# Nanobody mutants against a DUF433 domain-containing protein

The target is a DUF433 domain-containing protein from an unclassified Pseudanabaena.

Target sequence: MTAIQEKSDIIRTERGLTINGTRITLYDLMDYLHAGYPVKLIRNYFFYITDQQFNAAITYIENHRKEVESEYQLVLLESDANRHYWEEINKEKFAQLTKHSPKPENRKAWEKLQVWKARLATEA

Starting nanobody, numbered sequentially like the target and not by an antibody scheme: QVQLQESGGGLVQAGGSLRLSCAAAGRTISEYHIGWFRQAPGKEREFVGTMPSGDGSTYYADSVKGRFIISRDNAKNTVYLQMNSLKPEDTAVYYCAAHDSSVYPRSQEIYWGQGTQVTVSS

Predicted structure:
């Protein structure tokens, strides 16, 4: 029954708070919000989902900001640890893989968010 | 990396039809979420419609619903935008966009074509 899905626009998966029917977590959106991107530009990055899906995520973040921010900080910590693990284990392979890895624009945004994480930790 | 080239634009009378093509090179188009955008002079680029990677589902901006149809020909590595019942306000440069469906969203990069001009005369 389609009515069931409206109750579950945002669901919890093993990756955390997730837009139902997609691989997009709310923390993926938080990356762009923390980088200072306008919501309209963020909408264009996720053009392949519906307005309902995108707006549900934005509304959830607005209405549950403390919860999402708290979990986002944990996601940032886990992501940093995973990157460190790869760098330590596979230095030569990692260097080779980065030649074929994520686009520079995404890397720069990720690095900017790490700086913000460090600032937030010192202010707490 | 995927390279995209739009074609099929031109001048058409209001009420007419036009089909745009977005040919991909370098990578298989079926691995990408495909979108169509447009930009009129002096305006911001706006979403038109999308065909996410997968089962052929499509979604459209309200301004074009029922008039525009996105389709894909995997054998030709090409996505199409069929534009029917065209209006002067549809006049714009039309761009196709691709987002790699095989990576998580944090690797976000949109690949854009060069655009094709559509002009709808009244």
């Amino acid at each position: 029954m389609t009515a069931i899905q409206e109750k579950s626009d945002i669901i919890r998966t093993e990756r955390g708070l997730t837009i139902n029917g997609t691989r997009i977590t709310l923390y993926d959106l938080m990356d762009y919000l923390h980088a200072g991107y306008p919501v309209k530009l963020i909408r264009n990055y996720f053009f392949y989902i519906t307005d309902q899906q995108f707006n549900a995520a934005i509304t959830y973040i607005e209405n549950h900001r403390k919860e999402v921010e708290s979990e986002y900080q944990l996601v940032l910590l886990e992501s940093d640890a995973n990157r460190h693990y790869w760098e330590e284990i596979n230095k030569e392979k990692f260097a080779q893989l980065t030649k074929h890895s994520p686009k520079p624009e995404n890397r720069k945004a990720w690095e900017k968010l790490q700086v913000w994480k460090a600032r937030l930790a010192t202010e707490a | 990396q995927v390279q995209l080239q739009e074609s099929g634009g031109g001048l058409v009378q209001a009420g007419g039809s036009l089909r745009l093509s977005c040919a991909a090179a370098g990578r298989t188009i079926s691995e990408y979420h495909i979108g169509w955008f447009r930009q009129a002079p002096g305006k911001e680029r706006e979403f038109v419609g999308t065909m996410p990677s997968g089962d052929g589902s499509t979604y459209y901006a309200d301004s074009v619903k029922g008039r525009f149809i996105i389709s894909r020909d995997n054998a030709k590595n090409t996505v199409y935008l069929q534009m029917n019942s065209l209006k002067p306000e549809d006049t714009a440069v039309y761009y196709c966009a691709a987002h790699d469906s095989s990576v998580y969203p944090r690797s976000q990069e949109i690949y854009w074509g060069q655009g094709t001009q559509v002009t709808v005369s009244s």

All structures and binding changes described here are computational predictions, not experimental observations.

## 1. Ser101→Tyr

Ser101→Tyr, in the nanobody's CDR3, weakens predicted binding relative to the starting design. The serine hydrogen-bonds through its backbone to target Arg23, whereas the tyrosine mutant cannot be placed reliably on the target. Tyrosine has the same backbone groups, so the likely difficulty is finding room for its ring.

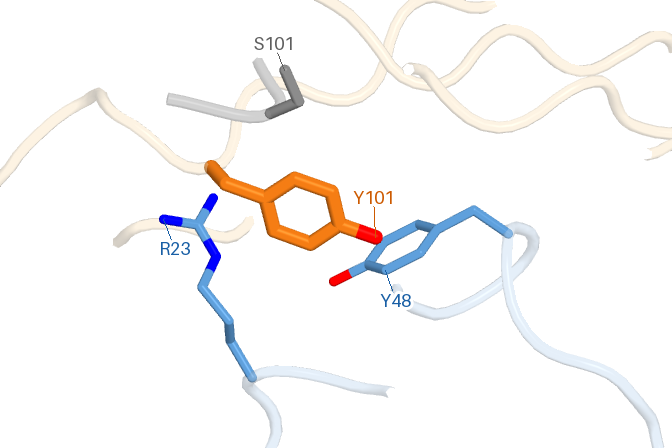
Ser101→Tyr laid onto the earlier pose near target Arg23 and Tyr48, with the old side chain in gray, the new one in orange and target residues in blue. Here and below, any dashes link polar atoms that lie close in one sampled model; the text follows the consensus of the predictions, so the two can differ.

## 2. Thr50→Lys

Predicted affinity falls with Thr50→Lys in CDR2. The nanobody's threonine rests against two aromatic target residues, Phe47 and Tyr48, and with lysine there is no dependable binding pose. A long, charged side chain may be a poor substitute for a compact one beside these rings.

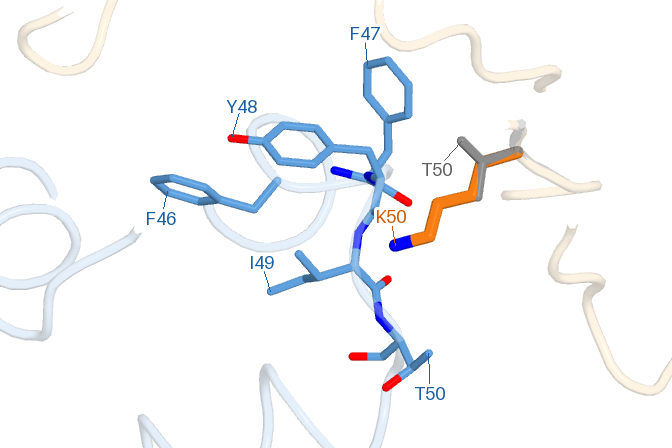
Thr50→Lys laid onto the earlier pose, with target Phe46, Phe47, Tyr48, Ile49 and Thr50.

## 3. Thr50→Trp

With Thr50→Trp at the same CDR2 position, predicted binding is weaker. Tryptophan could in principle stack with target Phe47 and Tyr48, but the threonine's contacts give way to an uncertain complex. An aromatic neighbourhood does not necessarily have space for another ring.

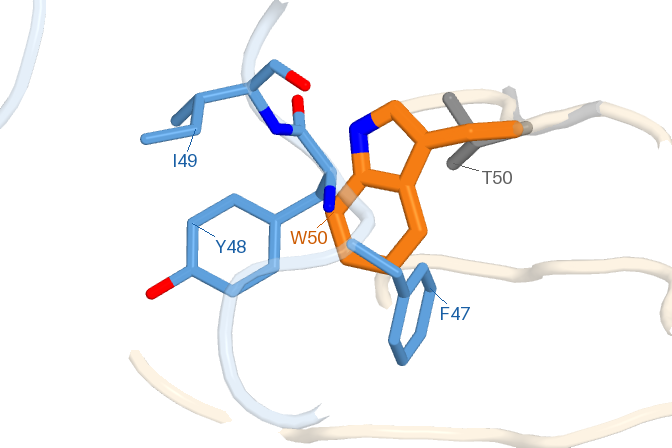
Thr50→Trp laid onto the earlier pose, beside target Phe47, Tyr48 and Ile49.

## 4. Thr50→Val

The nanobody mutation Thr50→Val lowers predicted affinity. Valine has nearly the shape of threonine, with a methyl in place of the hydroxyl, yet the model no longer settles on how the two proteins meet. Size therefore cannot be the whole explanation here. The hydroxyl may matter, although threonine's contacts with target Phe47 and Tyr48 do not show how.

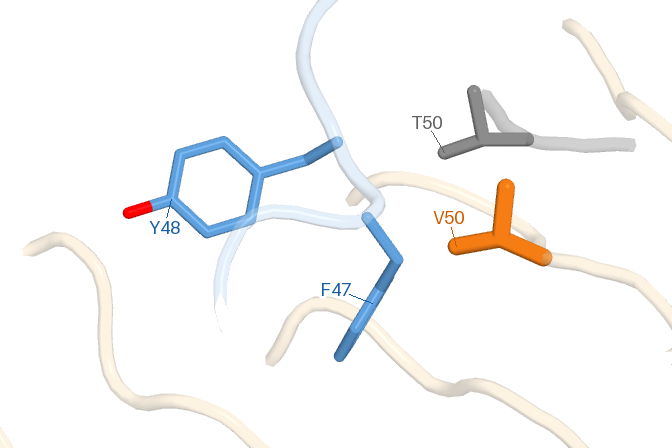
Thr50→Val beside target Phe47 and Tyr48.

## 5. Ser101→Gly

Ser101→Gly in CDR3 leaves predicted binding about the same, so the starting design is kept. The pose shifts, the backbone hydrogen bond to target Arg23 is lost, and the glycine only grazes target Tyr48. Nanobody Arg106 also loses its salt bridge to target Asp28. Neither interaction seems indispensable, and this position appears to accept a smaller residue more readily than a larger one.

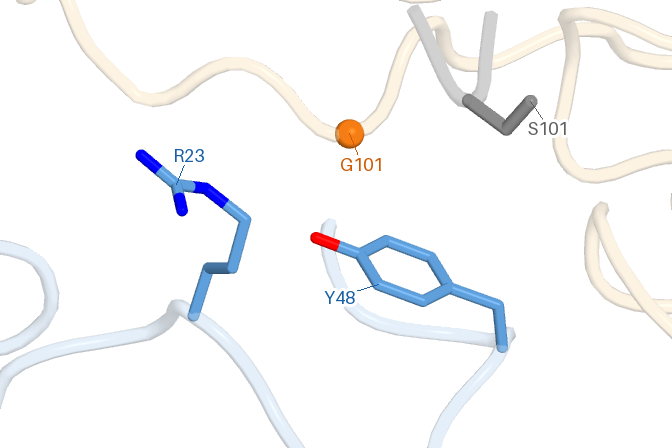
Ser101→Gly with target Arg23 and Tyr48.

## 6. Thr50→Ile

Predicted binding is weaker for the CDR2 mutant Thr50→Ile. Isoleucine keeps threonine's branched shape and offers more hydrocarbon to target Phe47 and Tyr48, but no trustworthy pose emerges. Together with valine, it suggests that extra hydrophobicity does not replace what threonine provides.

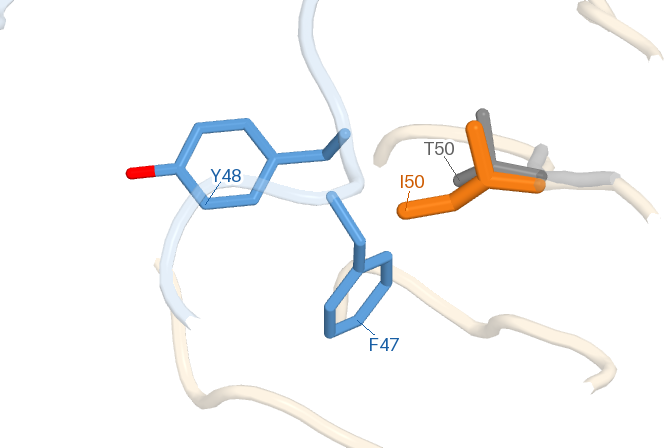
Thr50→Ile laid onto the earlier pose, next to target Phe47 and Tyr48.

## 7. Ser101→Phe

When CDR3 carries Ser101→Phe, predicted affinity falls. The serine's backbone bond to target Arg23 gives way to a complex too uncertain to interpret. Phenylalanine behaves like tyrosine while glycine is tolerated, which points to the bulk of the ring, and not tyrosine's hydroxyl, as the problem.

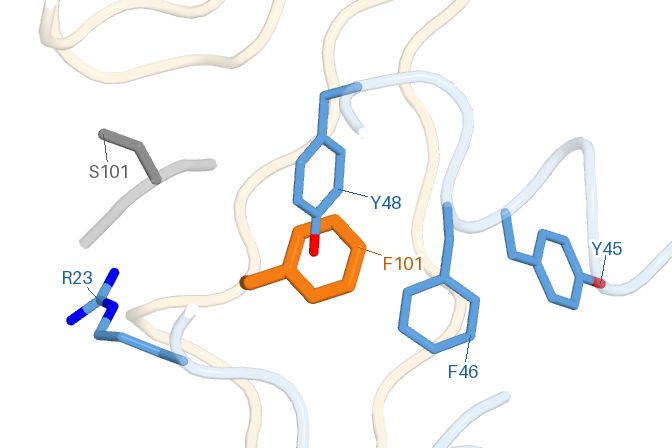
Ser101→Phe laid onto the earlier pose, with target Arg23, Tyr45, Phe46 and Tyr48.

## 8. Tyr104→Arg

Predicted affinity is essentially unchanged by Tyr104→Arg in CDR3, and the mutation is not carried forward. The tyrosine lies against target Arg15 and Arg23, while the new arginine makes no lasting contact, as might be expected among like charges. The salt bridge from nanobody Arg106 to target Asp28 disappears too. That these losses cost so little suggests they contribute only modestly.

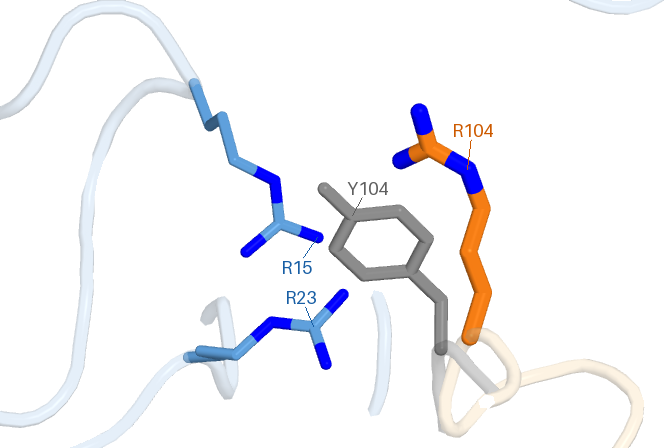
Tyr104→Arg near target Arg15 and Arg23.

## 9. Ser107→Asp

Ser107→Asp in CDR3 makes predicted binding much stronger, and this mutant becomes the best design so far. Neither the serine nor the aspartate touches the target consistently. Instead the pose shifts, and nanobody His99 gains both a hydrogen bond to the backbone of target Tyr45 and packing against that residue.

The effect appears to be indirect. Aspartate may favor a different loop conformation, or its negative charge may be drawn toward target Lys108 and Lys112, but the contacts establish neither explanation.

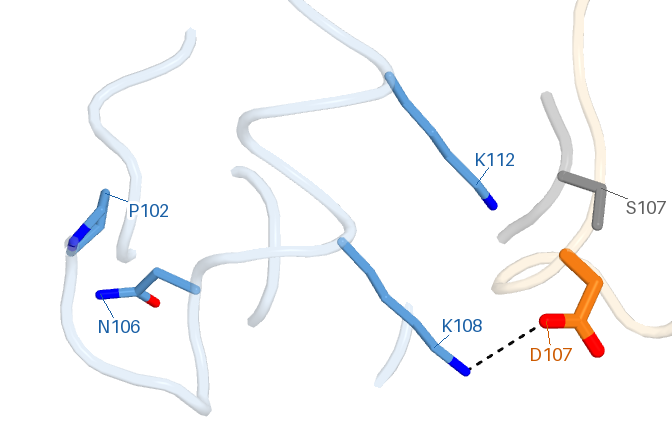
Ser107→Asp with target Pro102, Asn106, Lys108 and Lys112.

## 10. Ile110→Arg

Adding Ile110→Arg to the Asp107 design causes a steep fall in predicted affinity. This CDR3 isoleucine sits against target Tyr45, and with arginine the nanobody has no well-defined placement. The likely cost is replacing a compact hydrophobic contact with a long side chain whose charge needs water or a partner.

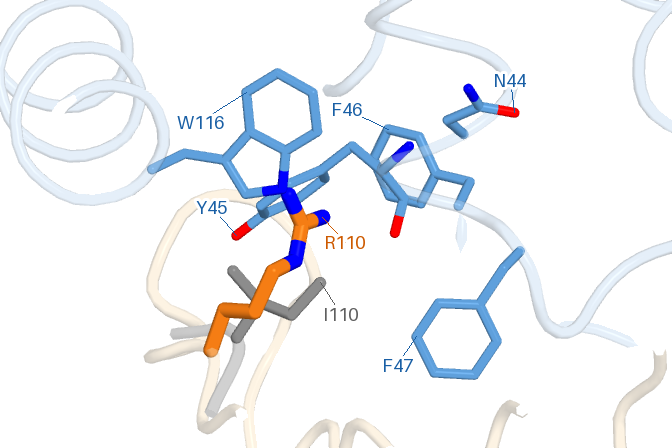
Ile110→Arg laid onto the earlier pose, with target Asn44, Tyr45, Phe46, Phe47 and Trp116.

## 11. Thr50→Tyr

Predicted binding is much weaker with Thr50→Tyr in CDR2 than for the best design so far. In that design the threonine touches target Phe47, while the tyrosine mutant yields no reliable complex. If a hydroxyl is useful at this position, one carried at the end of a large ring apparently cannot stand in for threonine's.

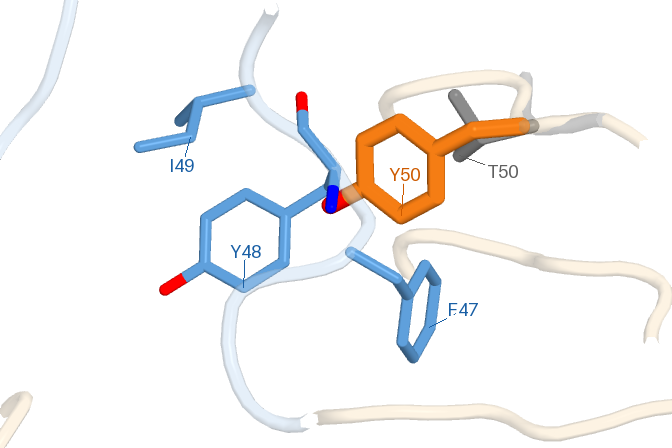
Thr50→Tyr laid onto the earlier pose, beside target Phe47, Tyr48 and Ile49.

## 12. Pro52→Leu

Pro52→Leu, also in CDR2, sharply lowers predicted affinity. Leucine contacts target Tyr48 as proline does, but the pose moves. Nanobody Tyr59 gains hydrogen bonds to the backbones of target Phe47 and Ile49, and also leans against Ile49. Meanwhile nanobody Ala97 loses contact with target Phe47, and His99 loses both its hydrogen bond and its packing with target Tyr45.

The new bonds do not appear to compensate for the poorer fit of CDR3. Proline's small, rigid ring may help hold the nanobody in a more favorable position.

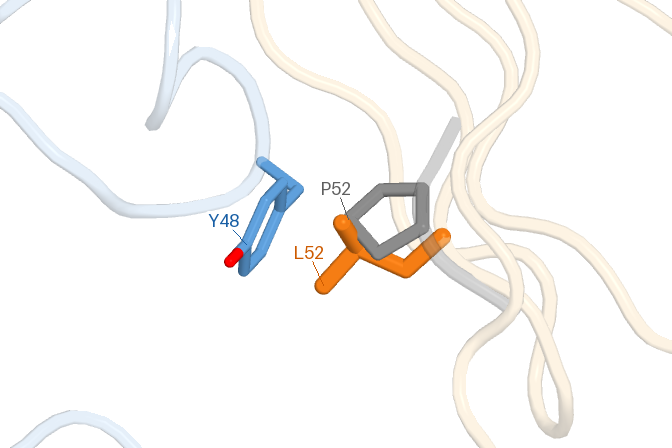
Pro52→Leu at target Tyr48, with the earlier nanobody laid onto the new pose.

## 13. Thr50→Glu

For the CDR2 mutant Thr50→Glu, predicted binding is far weaker. The nanobody adopts a different pose, in which the glutamate contacts target Leu41 and Tyr45 and hydrogen-bonds to the latter, in place of threonine's contact with target Phe47. That bond belongs to a less favorable arrangement, so it is no sign of improvement. Like the other substitutions here, glutamate suggests that the original fit depends on threonine's particular size and polarity.

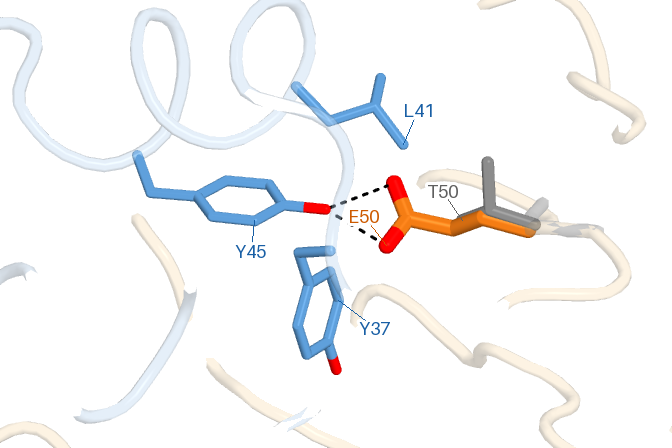
Thr50→Glu with target Tyr37, Leu41 and Tyr45, and the earlier nanobody laid onto the new pose.

## 14. His99→Val

Predicted affinity rises with His99→Val in CDR3, and the mutant, which retains Asp107, becomes the best design so far. Histidine contacts target Tyr45, Phe47 and Tyr48 and hydrogen-bonds to the Tyr45 backbone. In a shifted pose, valine keeps only the contacts with Phe47 and Tyr48.

A compact nonpolar side chain may fit these rings better, and it avoids the cost of burying histidine's polar nitrogens. The result also suggests that the His99 hydrogen bond gained with Asp107 is not essential to that mutation's benefit.

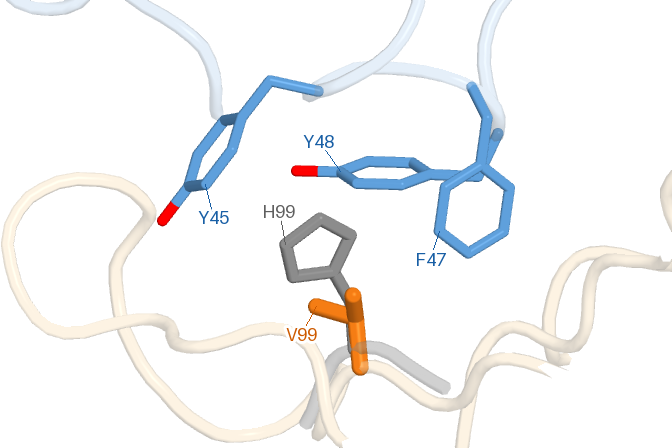
His99→Val with target Tyr45, Phe47 and Tyr48.

## 15. Tyr104→Ile

Tyr104→Ile in CDR3 makes no appreciable difference to predicted binding, so the design with Val99 and Asp107 is kept. The pose shifts, and isoleucine touches target Arg23 alone, where tyrosine also reaches target Arg15. With arginine tolerated earlier as well, this position seems to have little need of an aromatic ring.

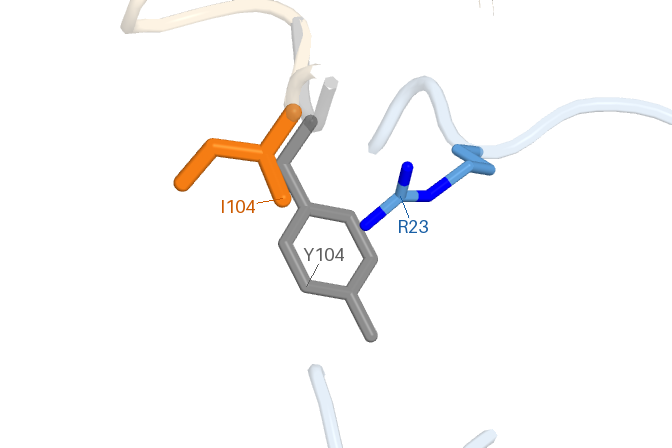
Tyr104→Ile near target Arg23, with the earlier nanobody laid onto the new pose.

## 16. Gly35→Glu

With Gly35→Glu in CDR1, predicted affinity falls heavily. The glycine makes only glancing contact with target Phe47, and the glutamate mutant cannot be positioned with any certainty. Glycine's lack of a side chain probably leaves room for the target's ring, and glutamate would add both bulk and charge to that space.

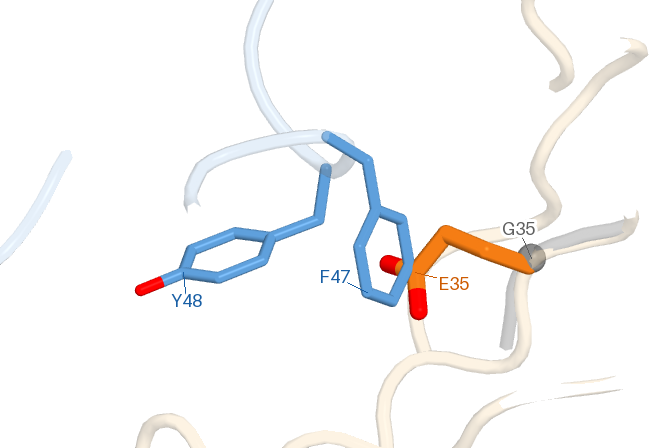
Gly35→Glu laid onto the earlier pose, beside target Phe47 and Tyr48.

## The best design and what the target wants

The best design overall carries Ser107→Asp and His99→Val. Its predicted binding is much stronger than that of the starting nanobody, and its interface is modelled with confidence.

Final sequence: QVQLQESGGGLVQAGGSLRLSCAAAGRTISEYHIGWFRQAPGKEREFVGTMPSGDGSTYYADSVKGRFIISRDNAKNTVYLQMNSLKPEDTAVYYCAAVDSSVYPRDQEIYWGQGTQVTVSS

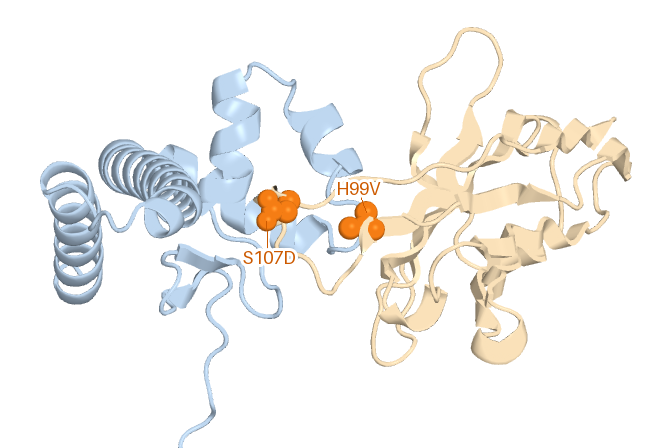
The final complex, with the target in pale blue, the nanobody in pale orange and the side chains that differ from the start as orange spheres.

The predictions favor a close fit around the target's aromatic residues. Target Phe47 is surrounded by nanobody Phe37, Phe47, Thr50, Ala97, Val99 and Ile110. Target Tyr48 meets nanobody His33, Pro52 and Val99, and target Tyr45 meets Ile110. Nanobody Gln108 adds hydrogen bonds to Tyr48 and, through its backbone, to Tyr45.

Polar contacts flank this core. The backbones of nanobody Ser101 and Ser102 hydrogen-bond to target Arg23, while nanobody Arg106 and Glu44 form salt bridges with target Asp31 and Lys40, respectively. Of these four nanobody positions only 101 is mutated here, so the value of the others is untested.

On the nanobody, the predictions favor compact residues against the rings: valine at 99, isoleucine at 110, proline at 52, glycine at 35 and specifically threonine at 50. They also favor aspartate at 107, despite its lack of steady target contact, and a small residue at 101, while 104 is permissive. They argue against aromatic bulk at 50 or 101, leucine at 52, and long charged side chains at 35, 50 or 110. Around this aromatic patch, preserving the fit appears to matter more than adding a hydrogen bond.